The target was TsaB, the type 1 dimerization subunit of the tRNA (adenosine(37)-N6)-threonylcarbamoyltransferase complex, from a Candidatus Saccharibacteria bacterium.

Target sequence: MNILAIRTDKPEAELYAYKDKVELGQLKWQAHLKLSGTIHQKIEEILNKSSISLSELGGIVVFEGPGSFTGLRIGITVANALAYAQAIPVVACAGDDWLNEGIDRLASGNNDKIAKPEYGAPPHITQPRK

Starting antibody Fv, with heavy (HC) and light (LC) chains each numbered sequentially: VH: QVQLVQSGAEVKKPGSSVKVSCKASGYTSTNYSIWWVRQAPGQGLEYLGYILNSPDITNYNEKFKGRVTITADKSTSTAYMELSSLRSEDTAVYYCARQDVGTPNSPPRMVWGQGTMVTVSS VL: DVVMTQSPLSLPVTLGQPASISCRSSQSLEYLKLFTVVNWFQQRPGQSPRRLIYKESNRDSGVPDRFSGSGSGTDFTLKISRVEAEDVGVYYCMQISGFLSTFGQGTKLEIK

Predicted structure:
């Protein structure tokens, strides 16, 4: 599985490309107030650098915090928009091991054939956008 | 496989609201989106919005901003679309559709409900 | 907002002949390619829509190989190599975006 990981909690934004557990590349840049205007080009750059076409992308890991509210919101929005358009899974993870945890969750997949009712909302930002 | 069953046809007065349900049966994964689309008689398809299952995020067509609300109840595997302040031009068949995300071994799948006729008349 | 314009709007075809439906976006989707894809849908008379093509060129499960999709930028095409009687219906292109999605007007395919 080809994986894109996105972390935007600080002025330095971070992208990682993985194939399963093997890192194919990383890209870091000083985004600051330019994050929303630069992140799409940086995603294209890391995918190209890692020899992953957009059609070969199989999943996304996004860092959900803690960190800058504005930076995290941009990264999560971009991750969700990309996952929605490409029809691939996205997982949101926190903490020091967020990337390995996210890769493991993507690897476990979406294989429940009979849903049991879920009680409560899935993990998400507690302030709905509407 | 997953099947989407929508609530029955409704006749509504102008100014009222309608809430259409869309129940999934079979299995539900944790990564899917529910779309809402309508089709007025003799017209094309018109997108209303979507809700992601995880995270719980909605997006709406700006044309319907303030009138459309999309929700989901995961305990019953049911999504809802509510359209308020109904007008005669809201007379349409309302569809739900579910897109399950793809995996490396399985392409993304899309299933549509049967449609719900909503008629707005005096 | 991206407007998707289909051509033709009405497409009478002789059985066994090829058919081609074009879809043009009001803006180039190349700059938005990470976040936007083009899908194609079929709606047979009296039925719900069905996805035929996702992400420009991928056939959905159970779609015959006589259907193909192509295009990039502003111009997208659905082709049917040999039209069959079951292909009667209305065909829609749709740009799918994490932010805004829009359908084309539809193309009604009929048998002459």
């Amino acid at each position: 599985m080809n994986i894109l990981a996105i972390r935007t909690d600080k002025p330095e934004a971070e992208l990682y490309a993985y194939k399963d557990k093997v890192e194919l590349g990383q890209l870091k840049w000083q985004a600051h107030l330019k994050l929303s205007g630069t992140i799409h080009q940086k995603i294209e750059e890391i995918l190209n650098k890692s020899s992953i076409s957009l059609s070969e992308l199989g999943g996304i890991v996004v860092f959900e915090g803690p960190g800058s509210f504005t930076g995290l919101r941009i990264g999560i929005t971009v991750a969700n928009a990309l996952a929605y358009a490409q029809a691939i899974p996205v997982v949101a993870c926190a903490g020091d091991d967020w990337l390995n945890e996210g890769i493991d969750r993507l690897a476990s997949g979406n294989n429940d054939k009979i849903a049991k009712p879920e009680y409560g909302a899935p993990p998400h930002i507690t302030q709905p956008r509407k | 496989q997953v099947q989407l069953v929508q609530s029955g046809a409704e006749v509504k007065k102008p100014g009222s609201s309608v809430k259409v349900s869309c129940k999934a049966s079979g299995y539900t994964s944790t990564n899917y989106s529910i779309w809402w689309v309508r089709q007025a008689p003799g017209q094309g398809l018109e997108y209303l919005g979507y809700i992601l299952n995880s995270p719980d995020i909605t997006n709406y067509n700006e044309k319907f901003k303030g009138r459309v609300t999309i929700t989901a109840d995961k305990s019953t595997s049911t999504a809802y679309m509510e359209l308020s302040s109904l007008r005669s031009e809201d007379t349409a068949v309302y569809y739900c559709a579910r897109q399950d995300v793809g995996t490396p071994n399985s392409p993304p799948r899309m299933v549509w409900g049967q449609g719900t006729m909503v008629t707005v008349s005096s | 907002d991206v407007v998707m314009t289909q051509s033709p709007l009405s497409l009478p075809v002789t059985l066994g002949q090829p058919a081609s439906i074009s879809c043009r976006s009001s803006q180039s989707l190349e700059y938005l390619k990470l976040f936007t894809v083009v899908n194609w849908f079929q709606q047979r008379p009296g039925q719900s829509p069905r996805r035929l093509i996702y992400k420009e060129s991928n056939r959905d499960s159970g779609v015959p190989d006589r259907f193909s999709g192509s295009g990039s930028g502003t111009d997208f095409t659905l082709k049917i190599s040999r039209v069959e009687a079951e292909d009667v219906g209305v065909y829609y292109c749709m740009q799918i975006s994490g932010f805004l999605s829009t359908f084309g007007q539809g193309t009604k395919l009929e048998i002459k």

Every structure and binding effect described here was computed, not measured.

The first design made the replacement LC K33->V in CDR-L1, where the lysine only grazed target E44, L54 and Q86. Predicted affinity decreased, so the starting antibody remained the baseline. The variant could not be placed reliably, leaving the cause unclear.

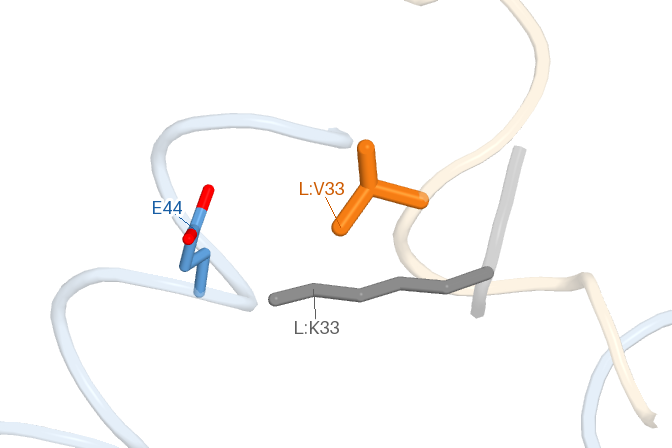
LC K33->V near target E44, with the old side chain gray, the new one orange and the target blue. Dashes in these pictures mark polar contacts in a single prediction; the text goes by what most predictions agree on, which may be fewer bonds.

HC I57->V shortened a CDR-H2 residue that brushed target N80. Predicted binding was about the same, and the baseline stayed. In a shifted pose, valine rested on target P117 and HC Y47 hydrogen-bonded to target Y84, with no evident net benefit.

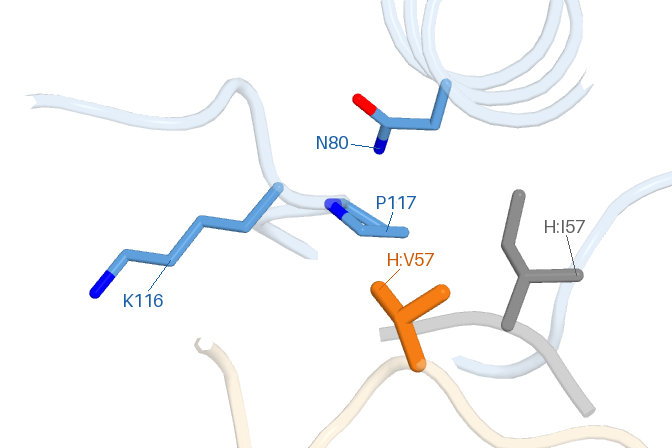
HC I57->V with target N80, K116 and P117.

HC W35->Y replaced a CDR-H1 tryptophan that both hydrogen-bonded to target Y84 and lay against it. This was predicted to destabilize the complex and was dropped. No dependable pose emerged, but tyrosine may be unable to match the indole's shape and bonding geometry.

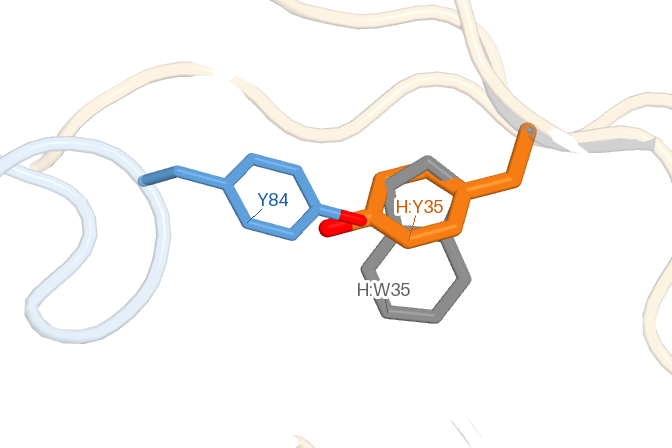
HC W35->Y beside target Y84, with the variant overlaid on the baseline pose.

HC Y27->W enlarged a CDR-H1 residue with no consistent target contact. Predicted affinity hardly moved, and tyrosine was retained. Although the pose shifted, tryptophan found no lasting partner either.

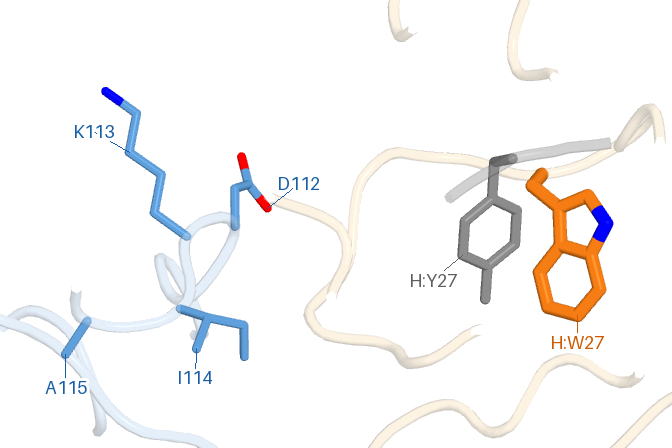
HC Y27->W with target D112, K113, I114 and A115.

LC F35->Y added a hydroxyl to a CDR-L1 ring nestled against target helix residues H40, V78, A81 and L82. The modelled interface improved greatly, and this design became the baseline. Tyrosine kept those contacts and hydrogen-bonded to target H40, while a shift in pose brought HC I57 onto target P117. The site probably suits a ring that covers its nonpolar surface while offering the histidine a polar partner.

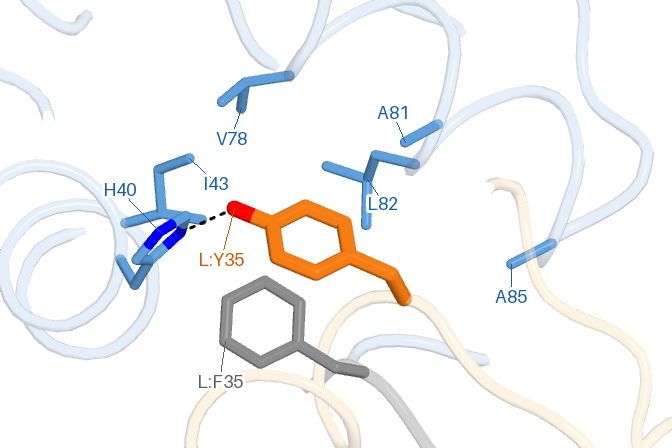
LC F35->Y among target H40, V78, A81 and L82.

The next design combined LC Y31->L/Y35->F/G98->R. Y31 had leaned on target T126, Y35 had bonded to target H40, and G98 had skimmed target A81 and Y84. Predicted affinity decreased sharply, and the set was discarded. In a different pose, leucine had no stable contact, phenylalanine retained only packing against target H40 and L82, and arginine made glancing contacts. Losing the hydroxyl probably contributed, though the effects could not be separated.

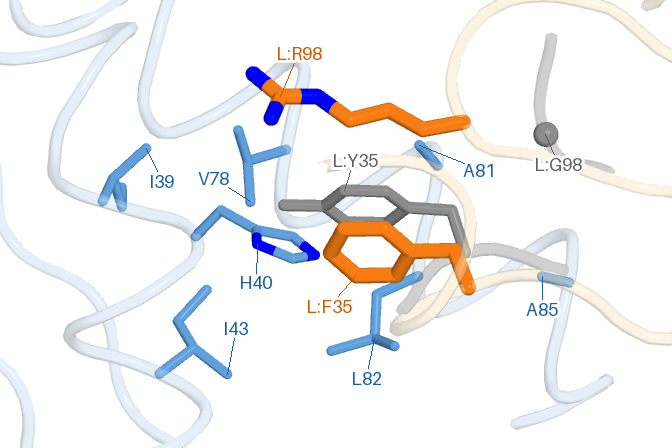
LC Y35->F/G98->R with target I39, H40, V78, A81 and L82.

HC I57->R put a charge where isoleucine rested on target P117. It was predicted to diminish binding severely, so isoleucine stayed. Arginine lay against target I114 instead, and the shifted pose separated HC P108 from target A87. A compact nonpolar side chain seemed better suited to the proline ring.

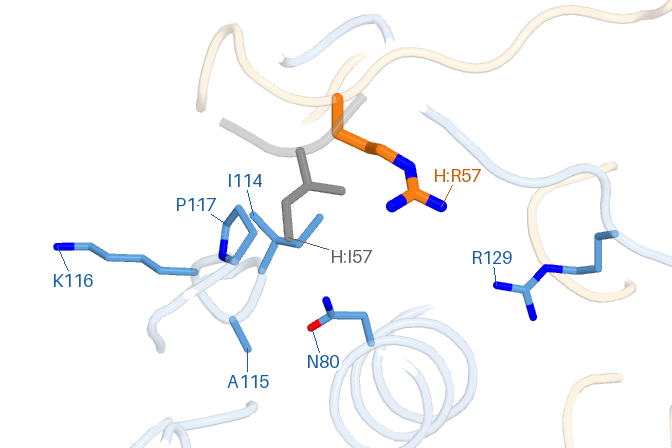
HC I57->R near target I114, K116 and P117.

HC P55->I was paired with LC K55->I/F99->H. The proline had contacted target I114 and K116, the lysine had hydrogen-bonded to the target Q86 backbone, and the phenylalanine had met target A81. The modelled interface deteriorated greatly, and none was kept. Without a trustworthy pose or separate tests, no single replacement could be blamed.

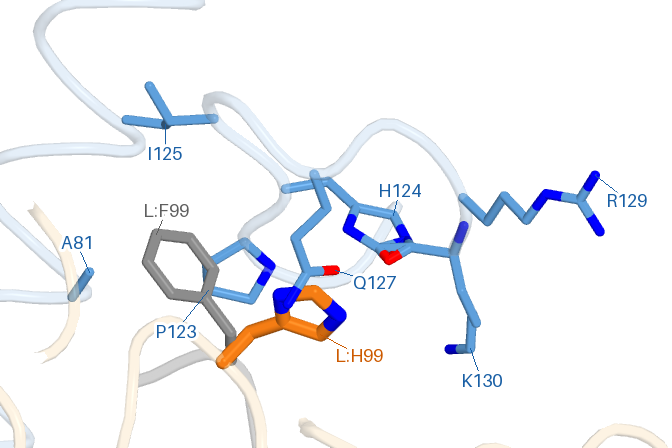
LC F99->H near target A81, P123 and I125, with the variant overlaid on the baseline pose.

HC Y50->L/P108->I and LC K55->H changed residues touching target Y84, A87 and Q86, respectively. Together they were predicted to destabilize the complex strongly, leaving the baseline unchanged. Leucine had no steady contact, isoleucine met target Y84, and histidine bonded to that residue's backbone. HC I57 also left target P117 as the pose shifted. The new contacts apparently did not repay the losses.

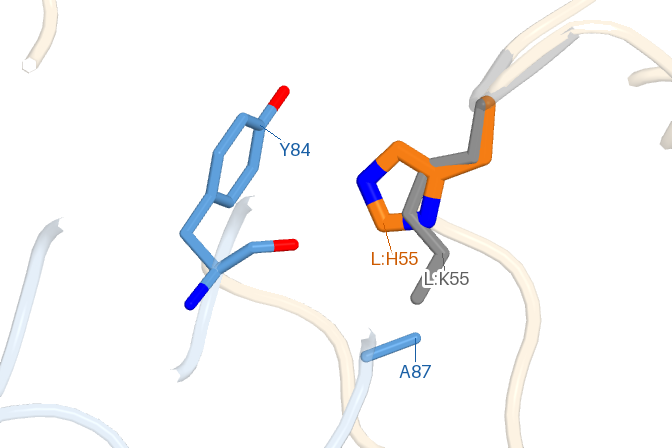
LC K55->H with target Y84 and A87, with the old binder overlaid on the new pose.

LC Y31->T removed the ring lying against target T126. Predicted affinity decreased, and tyrosine was retained. Threonine made no lasting contact, although the shifted pose brought HC S33 onto target Y84 and HC L52 onto target N80. Like leucine earlier, it may have lacked the necessary reach.

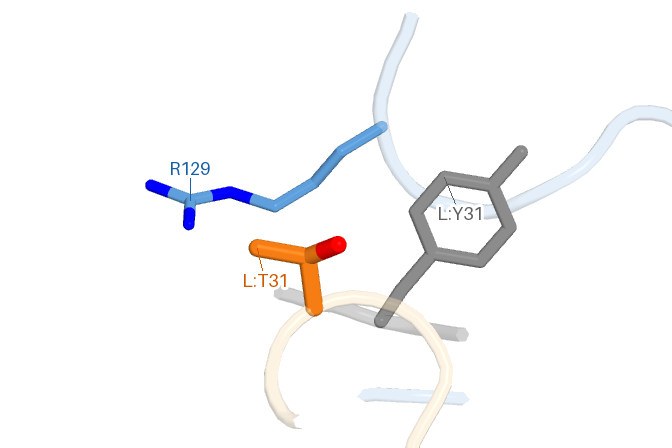
LC Y31->T with target R129, with the old binder superimposed on the new pose.

LC Y35->A removed both the hydroxyl bonded to target H40 and the ring covering target V78, A81 and L82. A large loss of binding was predicted, and the design was set aside. Its pose was uncertain, but a methyl group presumably could not fill the space that either aromatic residue had occupied.

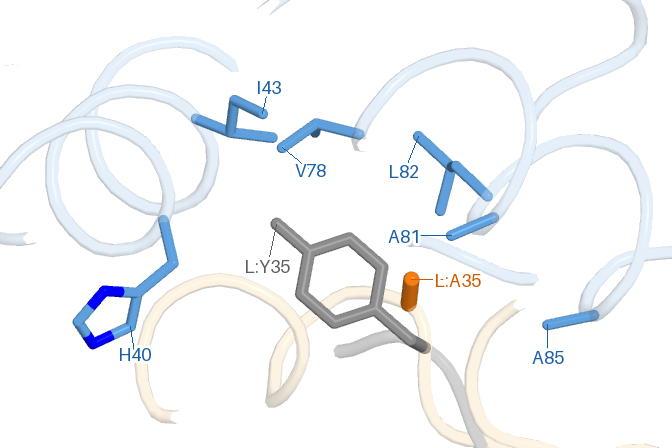
LC Y35->A among target H40, V78, A81 and L82.

HC V101->I lengthened a CDR-H3 residue lying along target loop residues A87, I88 and P89. The modelled interface was about as good as before, so valine stayed. Isoleucine touched only I88 and P89, suggesting that extra bulk offered little here.

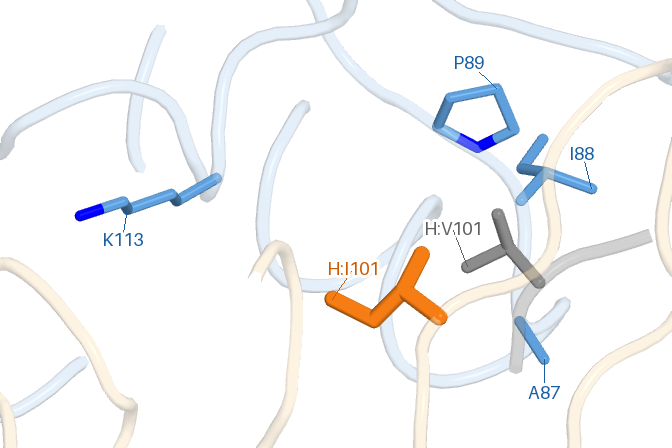
HC V101->I beside target A87, I88 and P89.

LC T36->V exchanged a hydroxyl for a methyl on a CDR-L1 residue that scarcely reached target A85. Predicted affinity decreased steeply, and the replacement was rejected. Valine made the same faint contact, so the interface did not explain the result. The hydroxyl might help shape the antibody loop.

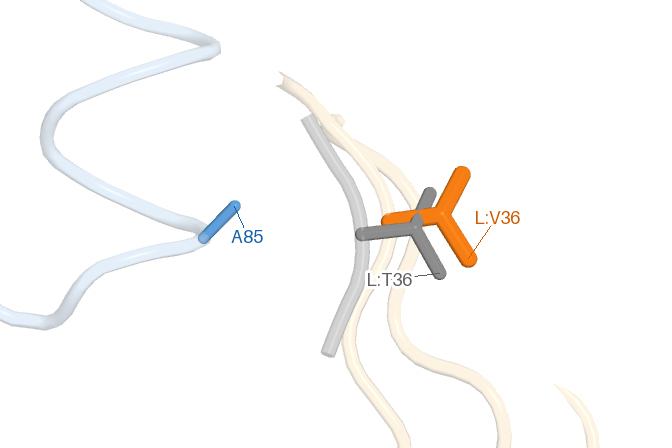
LC T36->V near target A85.

HC Q99->R replaced a CDR-H3 glutamine that lightly touched target Y84 and A87. It was predicted to boost binding and joined LC Y35 in the baseline. Arginine hydrogen-bonded to the backbone of target Y84 and A85, near a helix end where exposed carbonyls probably welcome a long, positively charged donor. As the pose shifted, the HC T30 backbone bonded to target K113, HC I57 moved from target P117 to I114, and HC P108 left target A87.

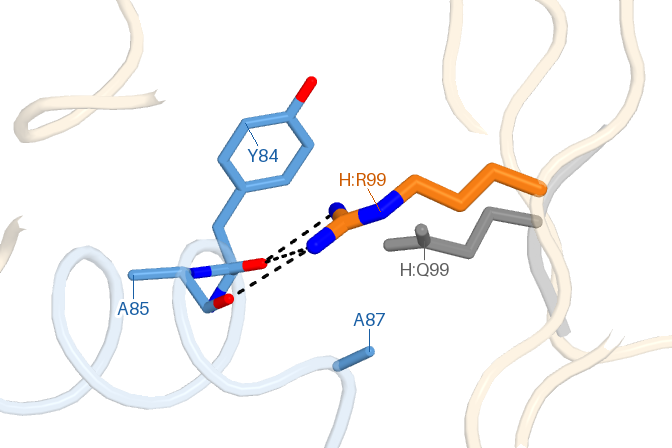
HC Q99->R with target Y84, A85 and A87.

HC S54->Y came with LC L29->F/T36->S. S54 had bonded through its backbone to target K113, L29 had lacked a regular partner, and T36 had grazed target A85. Predicted affinity increased, and all three entered the baseline. Tyrosine lay against target D112 and I114, phenylalanine covered target I125, T126 and Q127, and serine still grazed A85. In the shifted pose, HC L52 met target Y84 and Y119, HC N31 traded packing on target N111 for a bond to its backbone, and HC T30 and N53 lost their bonds to target K113. Broader aromatic contact with the target's loops may have helped, but no replacement was tested alone.

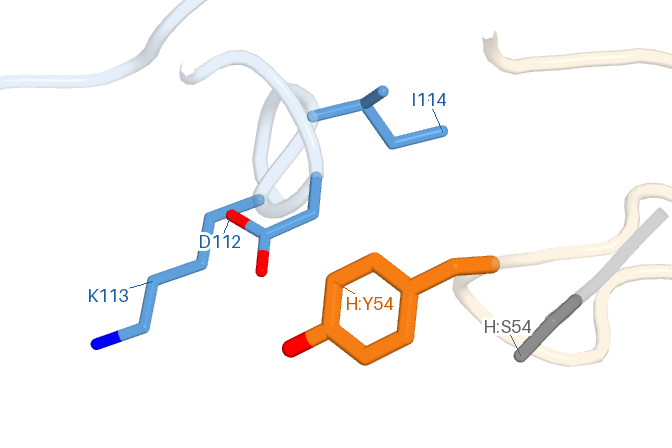
HC S54->Y beside target D112, K113 and I114.

HC R99->Q restored glutamine where arginine bonded to the backbone of target Y84 and A85. The modelled interface deteriorated markedly, so arginine remained. Glutamine only brushed target Y84 and A87. The pose shifted, adding some LC contacts but parting HC L52 from target Y119 and LC F29 from target I125 and T126. Arginine's bonds may therefore also have helped position other loops.

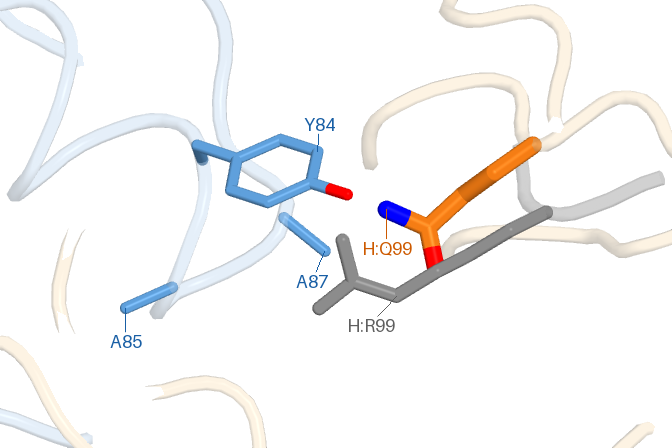
HC R99->Q with target Y84, A85 and A87.

HC N31->H/I57->T was combined with LC K33->M. In this baseline, N31 bonded to the target N111 backbone, I57 rested on target P117 and Y119, and K33 formed a salt bridge with target E44. The combination was predicted to diminish binding greatly and was not adopted. Histidine preserved the bond, but threonine and methionine had no persistent contacts. HC L52, LC F29 and LC Y31 also lost some packing, while LC L34 gained target I43. The missing salt bridge and nonpolar contacts were plausible causes, though neither was isolated.

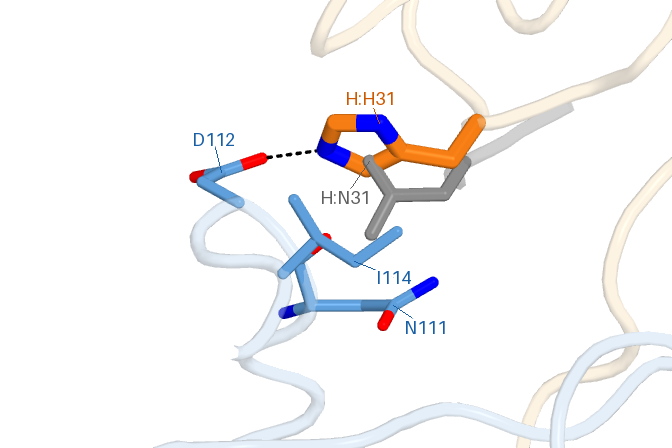
HC N31->H near target N111, D112 and I114.

The best design overall carried HC S54->Y/Q99->R and LC L29->F/F35->Y/T36->S. It had a confidently modelled interface and was predicted to bind far better than the start.

Its sequence: VH: QVQLVQSGAEVKKPGSSVKVSCKASGYTSTNYSIWWVRQAPGQGLEYLGYILNYPDITNYNEKFKGRVTITADKSTSTAYMELSSLRSEDTAVYYCARRDVGTPNSPPRMVWGQGTMVTVSS VL: DVVMTQSPLSLPVTLGQPASISCRSSQSFEYLKLYSVVNWFQQRPGQSPRRLIYKESNRDSGVPDRFSGSGSGTDFTLKISRVEAEDVGVYYCMQISGFLSTFGQGTKLEIK

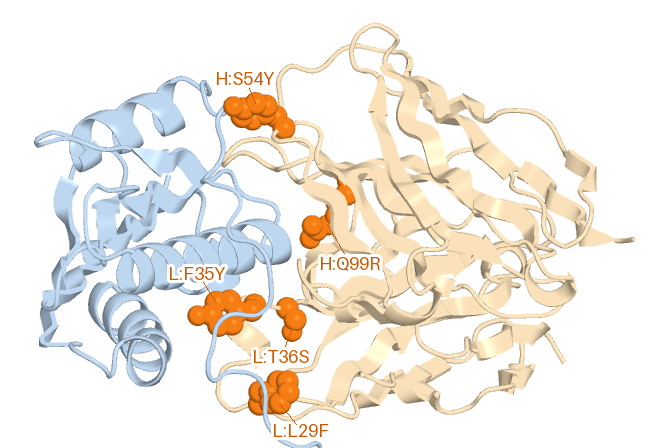
The whole final complex, with the target pale blue, the antibody pale orange and side chains differing from the start as orange spheres.

The predictions most clearly favored two anchors on the target's helices. One was tyrosine at LC 35, covering target V78, A81 and L82 while bonding to H40. The other was arginine at HC 99, reaching the backbone of target Y84 and A85. Tryptophan was also preferred at HC 35, where it engaged target Y84 alongside HC Y50. Nearby, the final model had LC K33 paired with target E44, and LC K55 and HC G102 bonded to the backbone of target Q86 and A87, respectively.

Along the target's loops, the predictions favored compact nonpolar residues at HC 57, against target P117 and Y119, and accepted valine or isoleucine at HC 101, against target I88 and P89. Aromatic rings at HC 54 and LC 29 were supported only as part of a combination. The predictions argued against removing the ring at LC 31 or LC 35, the charge at LC 33 or HC 99, or the hydroxyl at LC 36, and against placing arginine at HC 57.